# Mutating a minibinder against a bacterial kinase inhibitor

The target is a bacterial kinase inhibitor: MIITSPGFTHNAMIPSRYTCQGEDINPPLQISDLPLGAKSLVLINDDPDAPGMTWDHWVVYNIAPTEKIEEDSVPGLQGKNSWGRNDYGGPCPPSGTHRYFFKLYALDIRLELKEGVRKKQVEDAMKGHILSEAILIGLYKKTKTAGE

The starting minibinder is: QTLKERILSAKNAREAIAVIKDFIERNKADIERLARAVEKSPKLRKEFEHAIFMFLQTIYANQGAPQEIRDKIFKEAAGALLNWVQETIEDLQ

Structure prediction before any mutation:
Amino acid sequence: MIITSPGFTHNAMIPSRYTCQGEDINPPLQISDLPLGAKSLVLINDDPDAPGMTWDHWVVYNIAPTEKIEEDSVPGLQGKNSWGRNDYGGPCPPSGTHRYFFKLYALDIRLELKEGVRKKQVEDAMKGHILSEAILIGLYKKTKTAGE
Amino acid sequence: QTLKERILSAKNAREAIAVIKDFIERNKADIERLARAVEKSPKLRKEFEHAIFMFLQTIYANQGAPQEIRDKIFKEAAGALLNWVQETIEDLQ
């Protein structure tokens, strides 16, 4: 299984459109080589480079098997991010360049979880059900804001 | 030496706070200009609010850690926040 984006390449800068300095919407994603028997997908976007914790940006589960996640969309049930919201929050690093991991999992079940659970609950529920995994990494650094 | 580097070089959270207070006192006019810019710009306001929230959540999430870890995390989180402040002041020049 492979995850890519038409918006940025692996280990490249995420366009500001998908960040707090732009429209703050989820990027478009493309998925290939989905495993046979996949019943649902899980997508977790997080930042391990935040001081003192991993910052959860997007937690999505029970996504119907698909090859495309459109920008600015809700492809499944949404969990609670580190802002305490059930949505996507884009890159907004106050200092330096951070790595943003788009982690995709194909599961042989649908999860029996309500909307608004946290990342750990999704991860615990996936154990023993993961058919395949894929990772896309984007980078972001705050751009200059003066005169804008 | 950047403000972030000065904060990270402090011995503990108390000394890092002293560095931050000195910066504020020496840069009152720039801080006031930043405050006005944040009031007028939805983009800067969003960035500022995210930086503050990330700082507060990081401190809260680690409040049960040993003092040495809390001091390190405070310096890192405050350093990131004040880096945003200093860079934004420079961008407004």

Every structure and every change in binding here comes from computation, not measurement.

1. The first mutant combines L44P and L92S. Binder L44, in helix 3, rests against target T145, while L92, in helix 4, has no steady contact. Its predicted status: affinity far below the starting design, which remains the incumbent. No reliable bound structure emerges. Proline may disrupt helix 3, though losing L92 could also destabilize the fold.

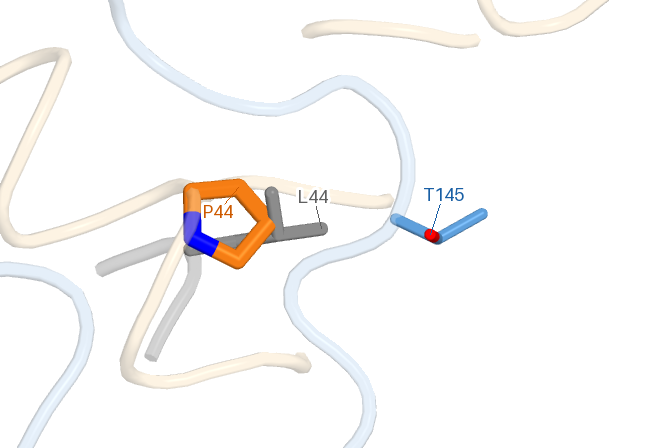
L44P beside target T145, with the old side chain gray, the new one orange and target residues blue. Here and below, any dashes link polar atoms that lie close in one sampled model; the discussion ignores those that don't recur across predictions.

2. Binder M54 (helix 3) lies against target W55 and P94, and N83 (helix 4) hydrogen-bonds to target S95 and the P94 backbone. Consider M54L with N83I, which tends to worsen predicted binding greatly. L54 keeps its partners and adds target P51, but I83 only leans on S95, and binder K4 loses its bond to that serine. Branched leucine may fit less well than flexible methionine, or isoleucine may suit the polar S95 poorly.

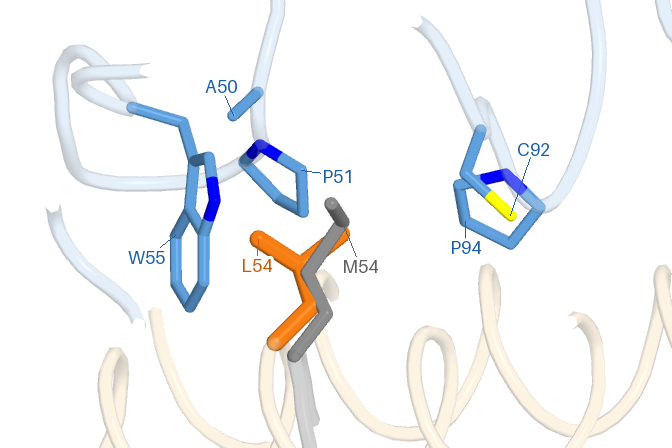
M54L among target A50, P51, W55, C92 and P94.

3. Next come A80D and N83H in helix 4, where A80 touches target P94 and N83 makes those same hydrogen bonds. Our model estimates that the pair boosts binding, so it becomes the incumbent. Both new side chains sit against target S95, and the bonds from position 83 vanish, so they appear dispensable. Polar groups may suit this serine's surroundings, but neither mutation can be credited alone.

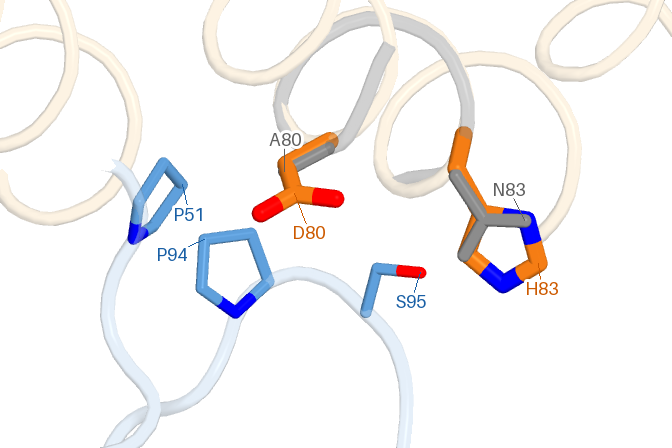
A80D and N83H near target P51, P94 and S95.

4. F53Y alters a helix 3 ring that meets target W55 and W83, and D80Q replaces the new aspartate beside target S95. Predicted engagement of the target wanes, and both are dropped. Y53 keeps both tryptophans, and Q80 reaches further, to target P51 and P94. More contact is not necessarily better: the added hydroxyl may be awkward to bury, or the aspartate's charge may be missed.

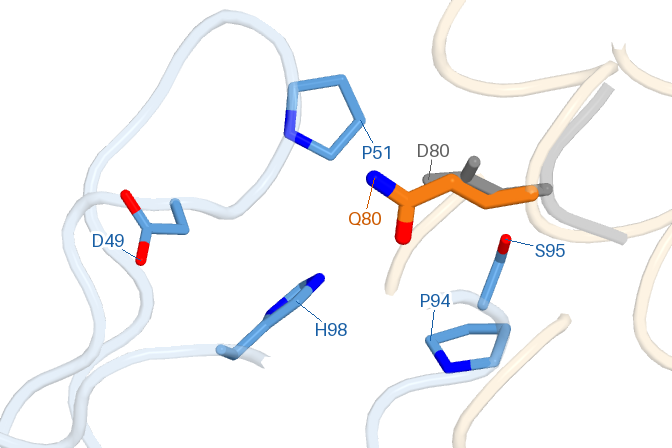
D80Q with target D49, P51, P94, S95 and H98.

5. K43R and T58S both fall in helix 3. In the incumbent, K43 has no steady partner, while T58 touches target P51 and hydrogen-bonds to its backbone. Against the target, this form is predicted to perform far better, and it takes over as incumbent. R43 reaches target Q21, and S58 keeps threonine's contacts. Binder H50, M54 and Q57 gain contact with target W55, P51 and M53, respectively. Shedding a methyl group may let the helix settle closer, although arginine could contribute too.

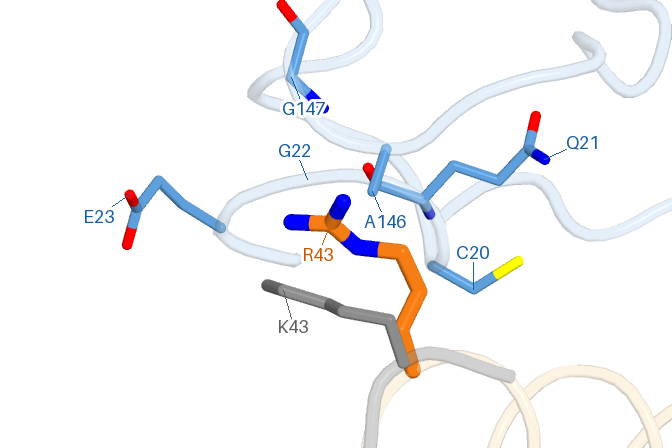
K43R near target C20, Q21, G22 and E23.

6. R14E in helix 2 and G64D in a loop change binder residues with no steady target contact. The mutant should bind about as well as the incumbent, which stays. Neither acid finds a partner, and a few contacts fade elsewhere, including binder T88's bond to target K142. Extra negative charge seems tolerated away from the interface.

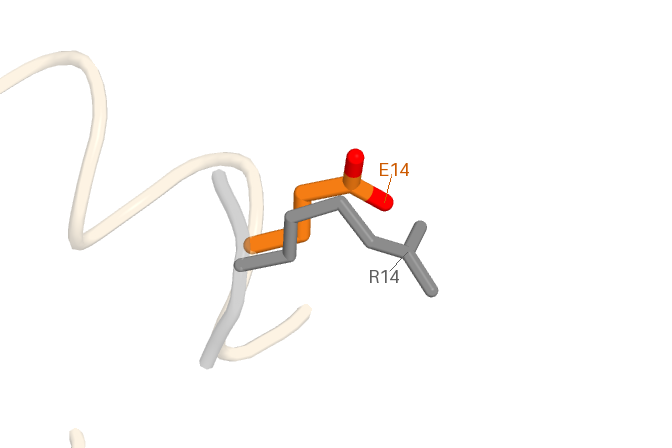
R14E, with no target residue close enough to draw.

7. I31L changes a helix 2 residue away from the target, and I73V shortens a helix 4 side chain touching target P51. Predicted status: affinity retained, with no change of incumbent. L31 makes no contact, and V73 only grazes target P51 and G52, suggesting that position 73 contributes little.

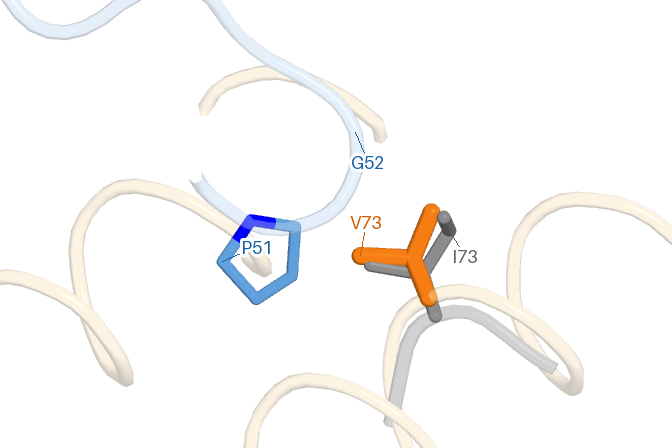
I73V beside target P51 and G52.

8. Binder L3, in helix 1, has no steady contact. H50, in helix 3, nestles against target W55, W83 and C92 and hydrogen-bonds to the C92 backbone. Consider L3I with H50N, which tends to leave predicted binding alone and is not kept. N50 loses W55 but preserves the backbone bond and adds one to W83. Its amide apparently stands in for histidine's polar ring.

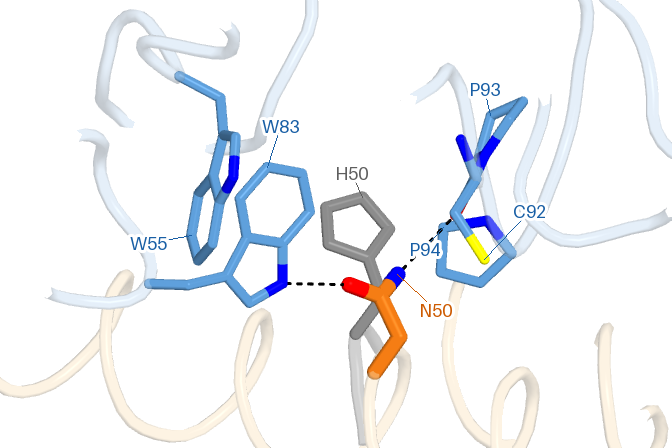
H50N among target W55, W83, C92, P93 and P94.

9. K4R changes a helix 1 lysine that hydrogen-bonds to target S95, and A61P a helix 3 alanine that brushes target M53. Our model estimates that they sharply diminish binding. The binder shifts position, R4 hardly reaches S95, P61 has no steady contact, and binder K46 loses its salt bridge to target D24. Proline distorting the main binding helix is a plausible cause, though arginine is not tested alone.

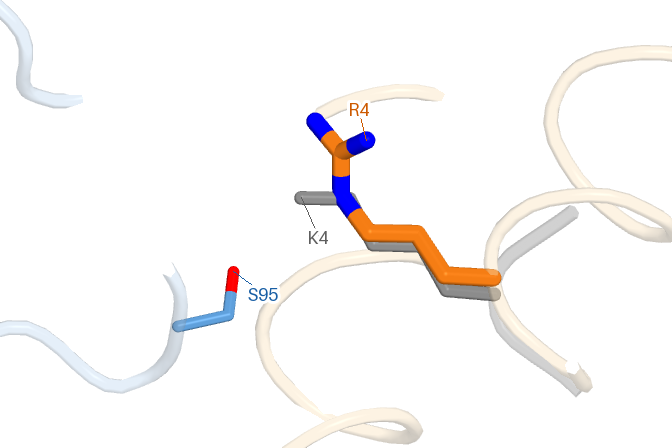
K4R beside target S95.

10. This mutant pairs E47V with A77P. Binder E47 (helix 3) hydrogen-bonds to target Q21 and touches C92, while A77 (helix 4) sits against target P51. Predicted engagement wanes drastically, and no convincing complex forms. Valine cannot make glutamate's hydrogen bond, and proline probably strains helix 4. Either could be responsible.

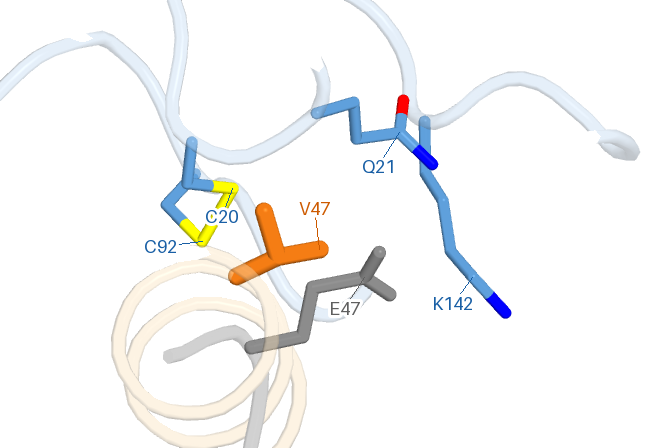
E47V laid onto the incumbent's pose, near target C20, Q21, C92 and K142.

11. S58L replaces the serine bonded to the backbone of target P51, and E87W replaces a helix 4 glutamate that skims target K142. This form is predicted to perform far worse than the incumbent. L58 touches target P51 and M53 without the hydrogen bond, and W87 lies against target K142 and K144. Binder H50, A51 and M54 all lose contacts, as though added bulk props helix 3 away.

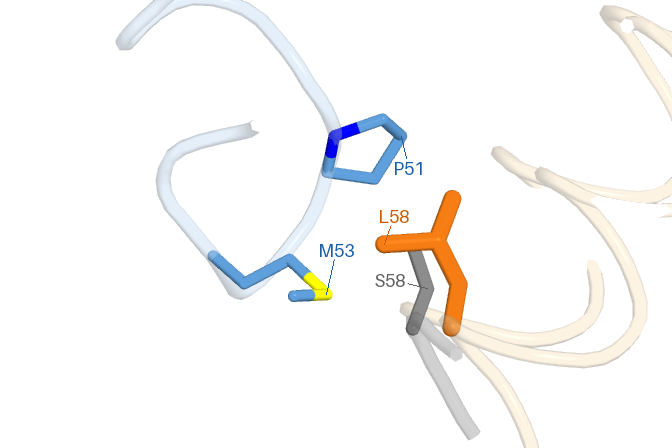
S58L beside target P51 and M53.

12. K46N and S58N alter helix 3, where K46 forms a salt bridge with target D24 and S58 bonds to target P51. The mutant should bind much less avidly than the incumbent. N46 hydrogen-bonds to D24 and the target's C20 backbone, and N58 retains the P51 bond, but binder H50 loses its hold on target W55 and the C92 backbone. Neutral bonds may not replace the charge pair, or asparagine may be too large at 58.

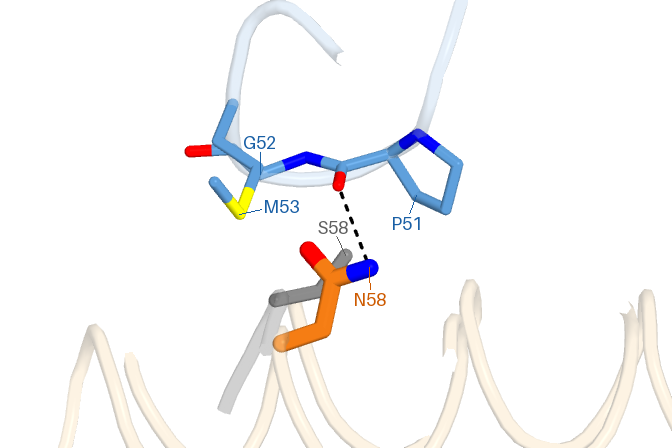
S58N near target P51, G52 and M53.

13. M54E changes the methionine now surrounded by target A50, P51, W55 and P94. D91F removes a helix 4 aspartate that pairs with target K142 and touches K144. Predicted status: affinity greatly diminished. E54 keeps only W55 and P94, and F91 only K144. Burying a charge in a nonpolar patch is probably costly, as is losing the salt bridge.

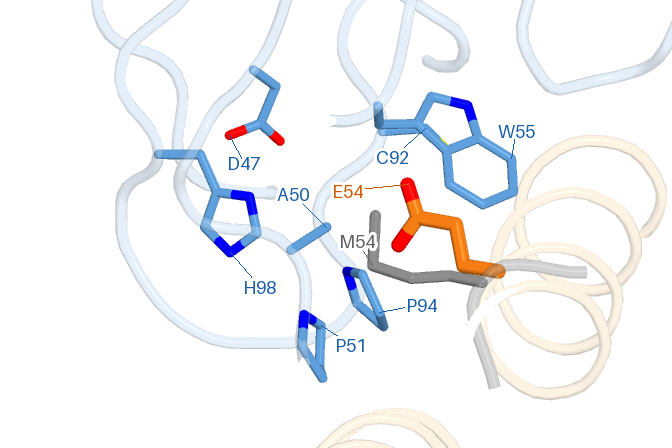
M54E among target D47, A50, P51, W55 and P94.

14. In helix 4, binder E76 touches target P51 and E87 lies just within reach of target K142. Consider E76W with E87Y, which tends to worsen predicted binding severely. The model cannot place the binder reliably, so contacts offer no explanation. Large aromatics may simply crowd this edge of the interface.

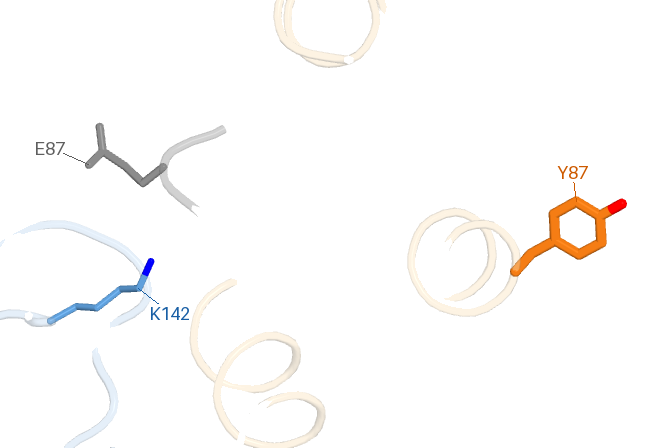
E87Y laid onto the incumbent's pose, beside target K142.

15. R43E reverses the charge of the binder residue touching target Q21, and H50N revisits the histidine against target W55, W83 and C92. Our model estimates essentially no change in binding, so the incumbent stays. E43 has no steady contact, while N50 again bonds to W83 and the C92 backbone. Arginine looks dispensable, which hints, without proving, that T58S mattered more in mutant 5.

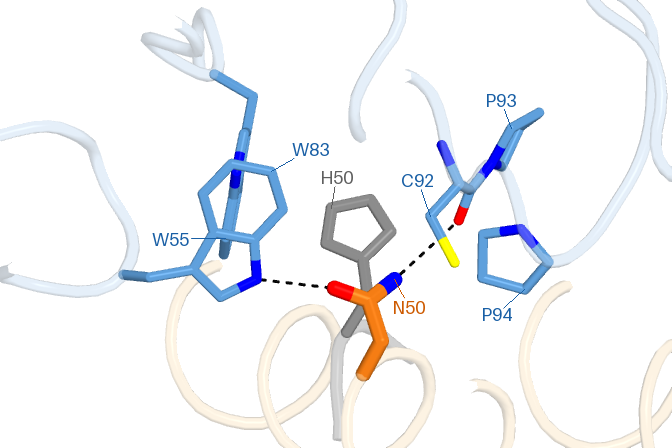
H50N with target W55, W83, C92, P93 and P94.

The best design overall is mutant 5, which carries K43R, T58S, A80D and N83H and is predicted to bind far better than the start: QTLKERILSAKNAREAIAVIKDFIERNKADIERLARAVEKSPRLRKEFEHAIFMFLQSIYANQGAPQEIRDKIFKEAAGDLLHWVQETIEDLQ

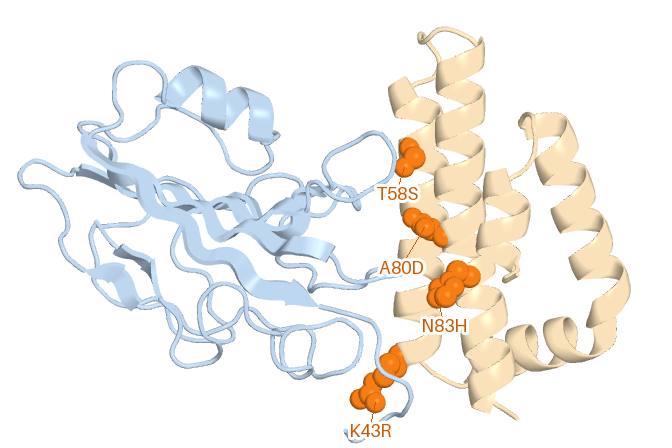
The final complex, with the target pale blue, the binder pale orange and the changed side chains as orange spheres.

What does this target want? The predictions favor a binder whose helix 3 lies snugly across target W55, W83, P51 and P94. That means phenylalanine at binder position 53, methionine at 54, a hydrogen-bonding histidine or asparagine at 50, and a small serine at 58 to meet the P51 backbone. On helix 4, they favor polar D80 and H83 beside target S95, and retain W84 against target P94 and K142.

Around this core, the favored design keeps binder K46 paired with target D24, E47 with Q21, and D91 with K142. Binder positions 14, 31, 43, 64 and 73 appear forgiving. Since mutations came in pairs, individual blame is uncertain, but the predictions argue against prolines in the binding helices, charge at 54, larger residues at 58, and bulky aromatics replacing the acids of helix 4.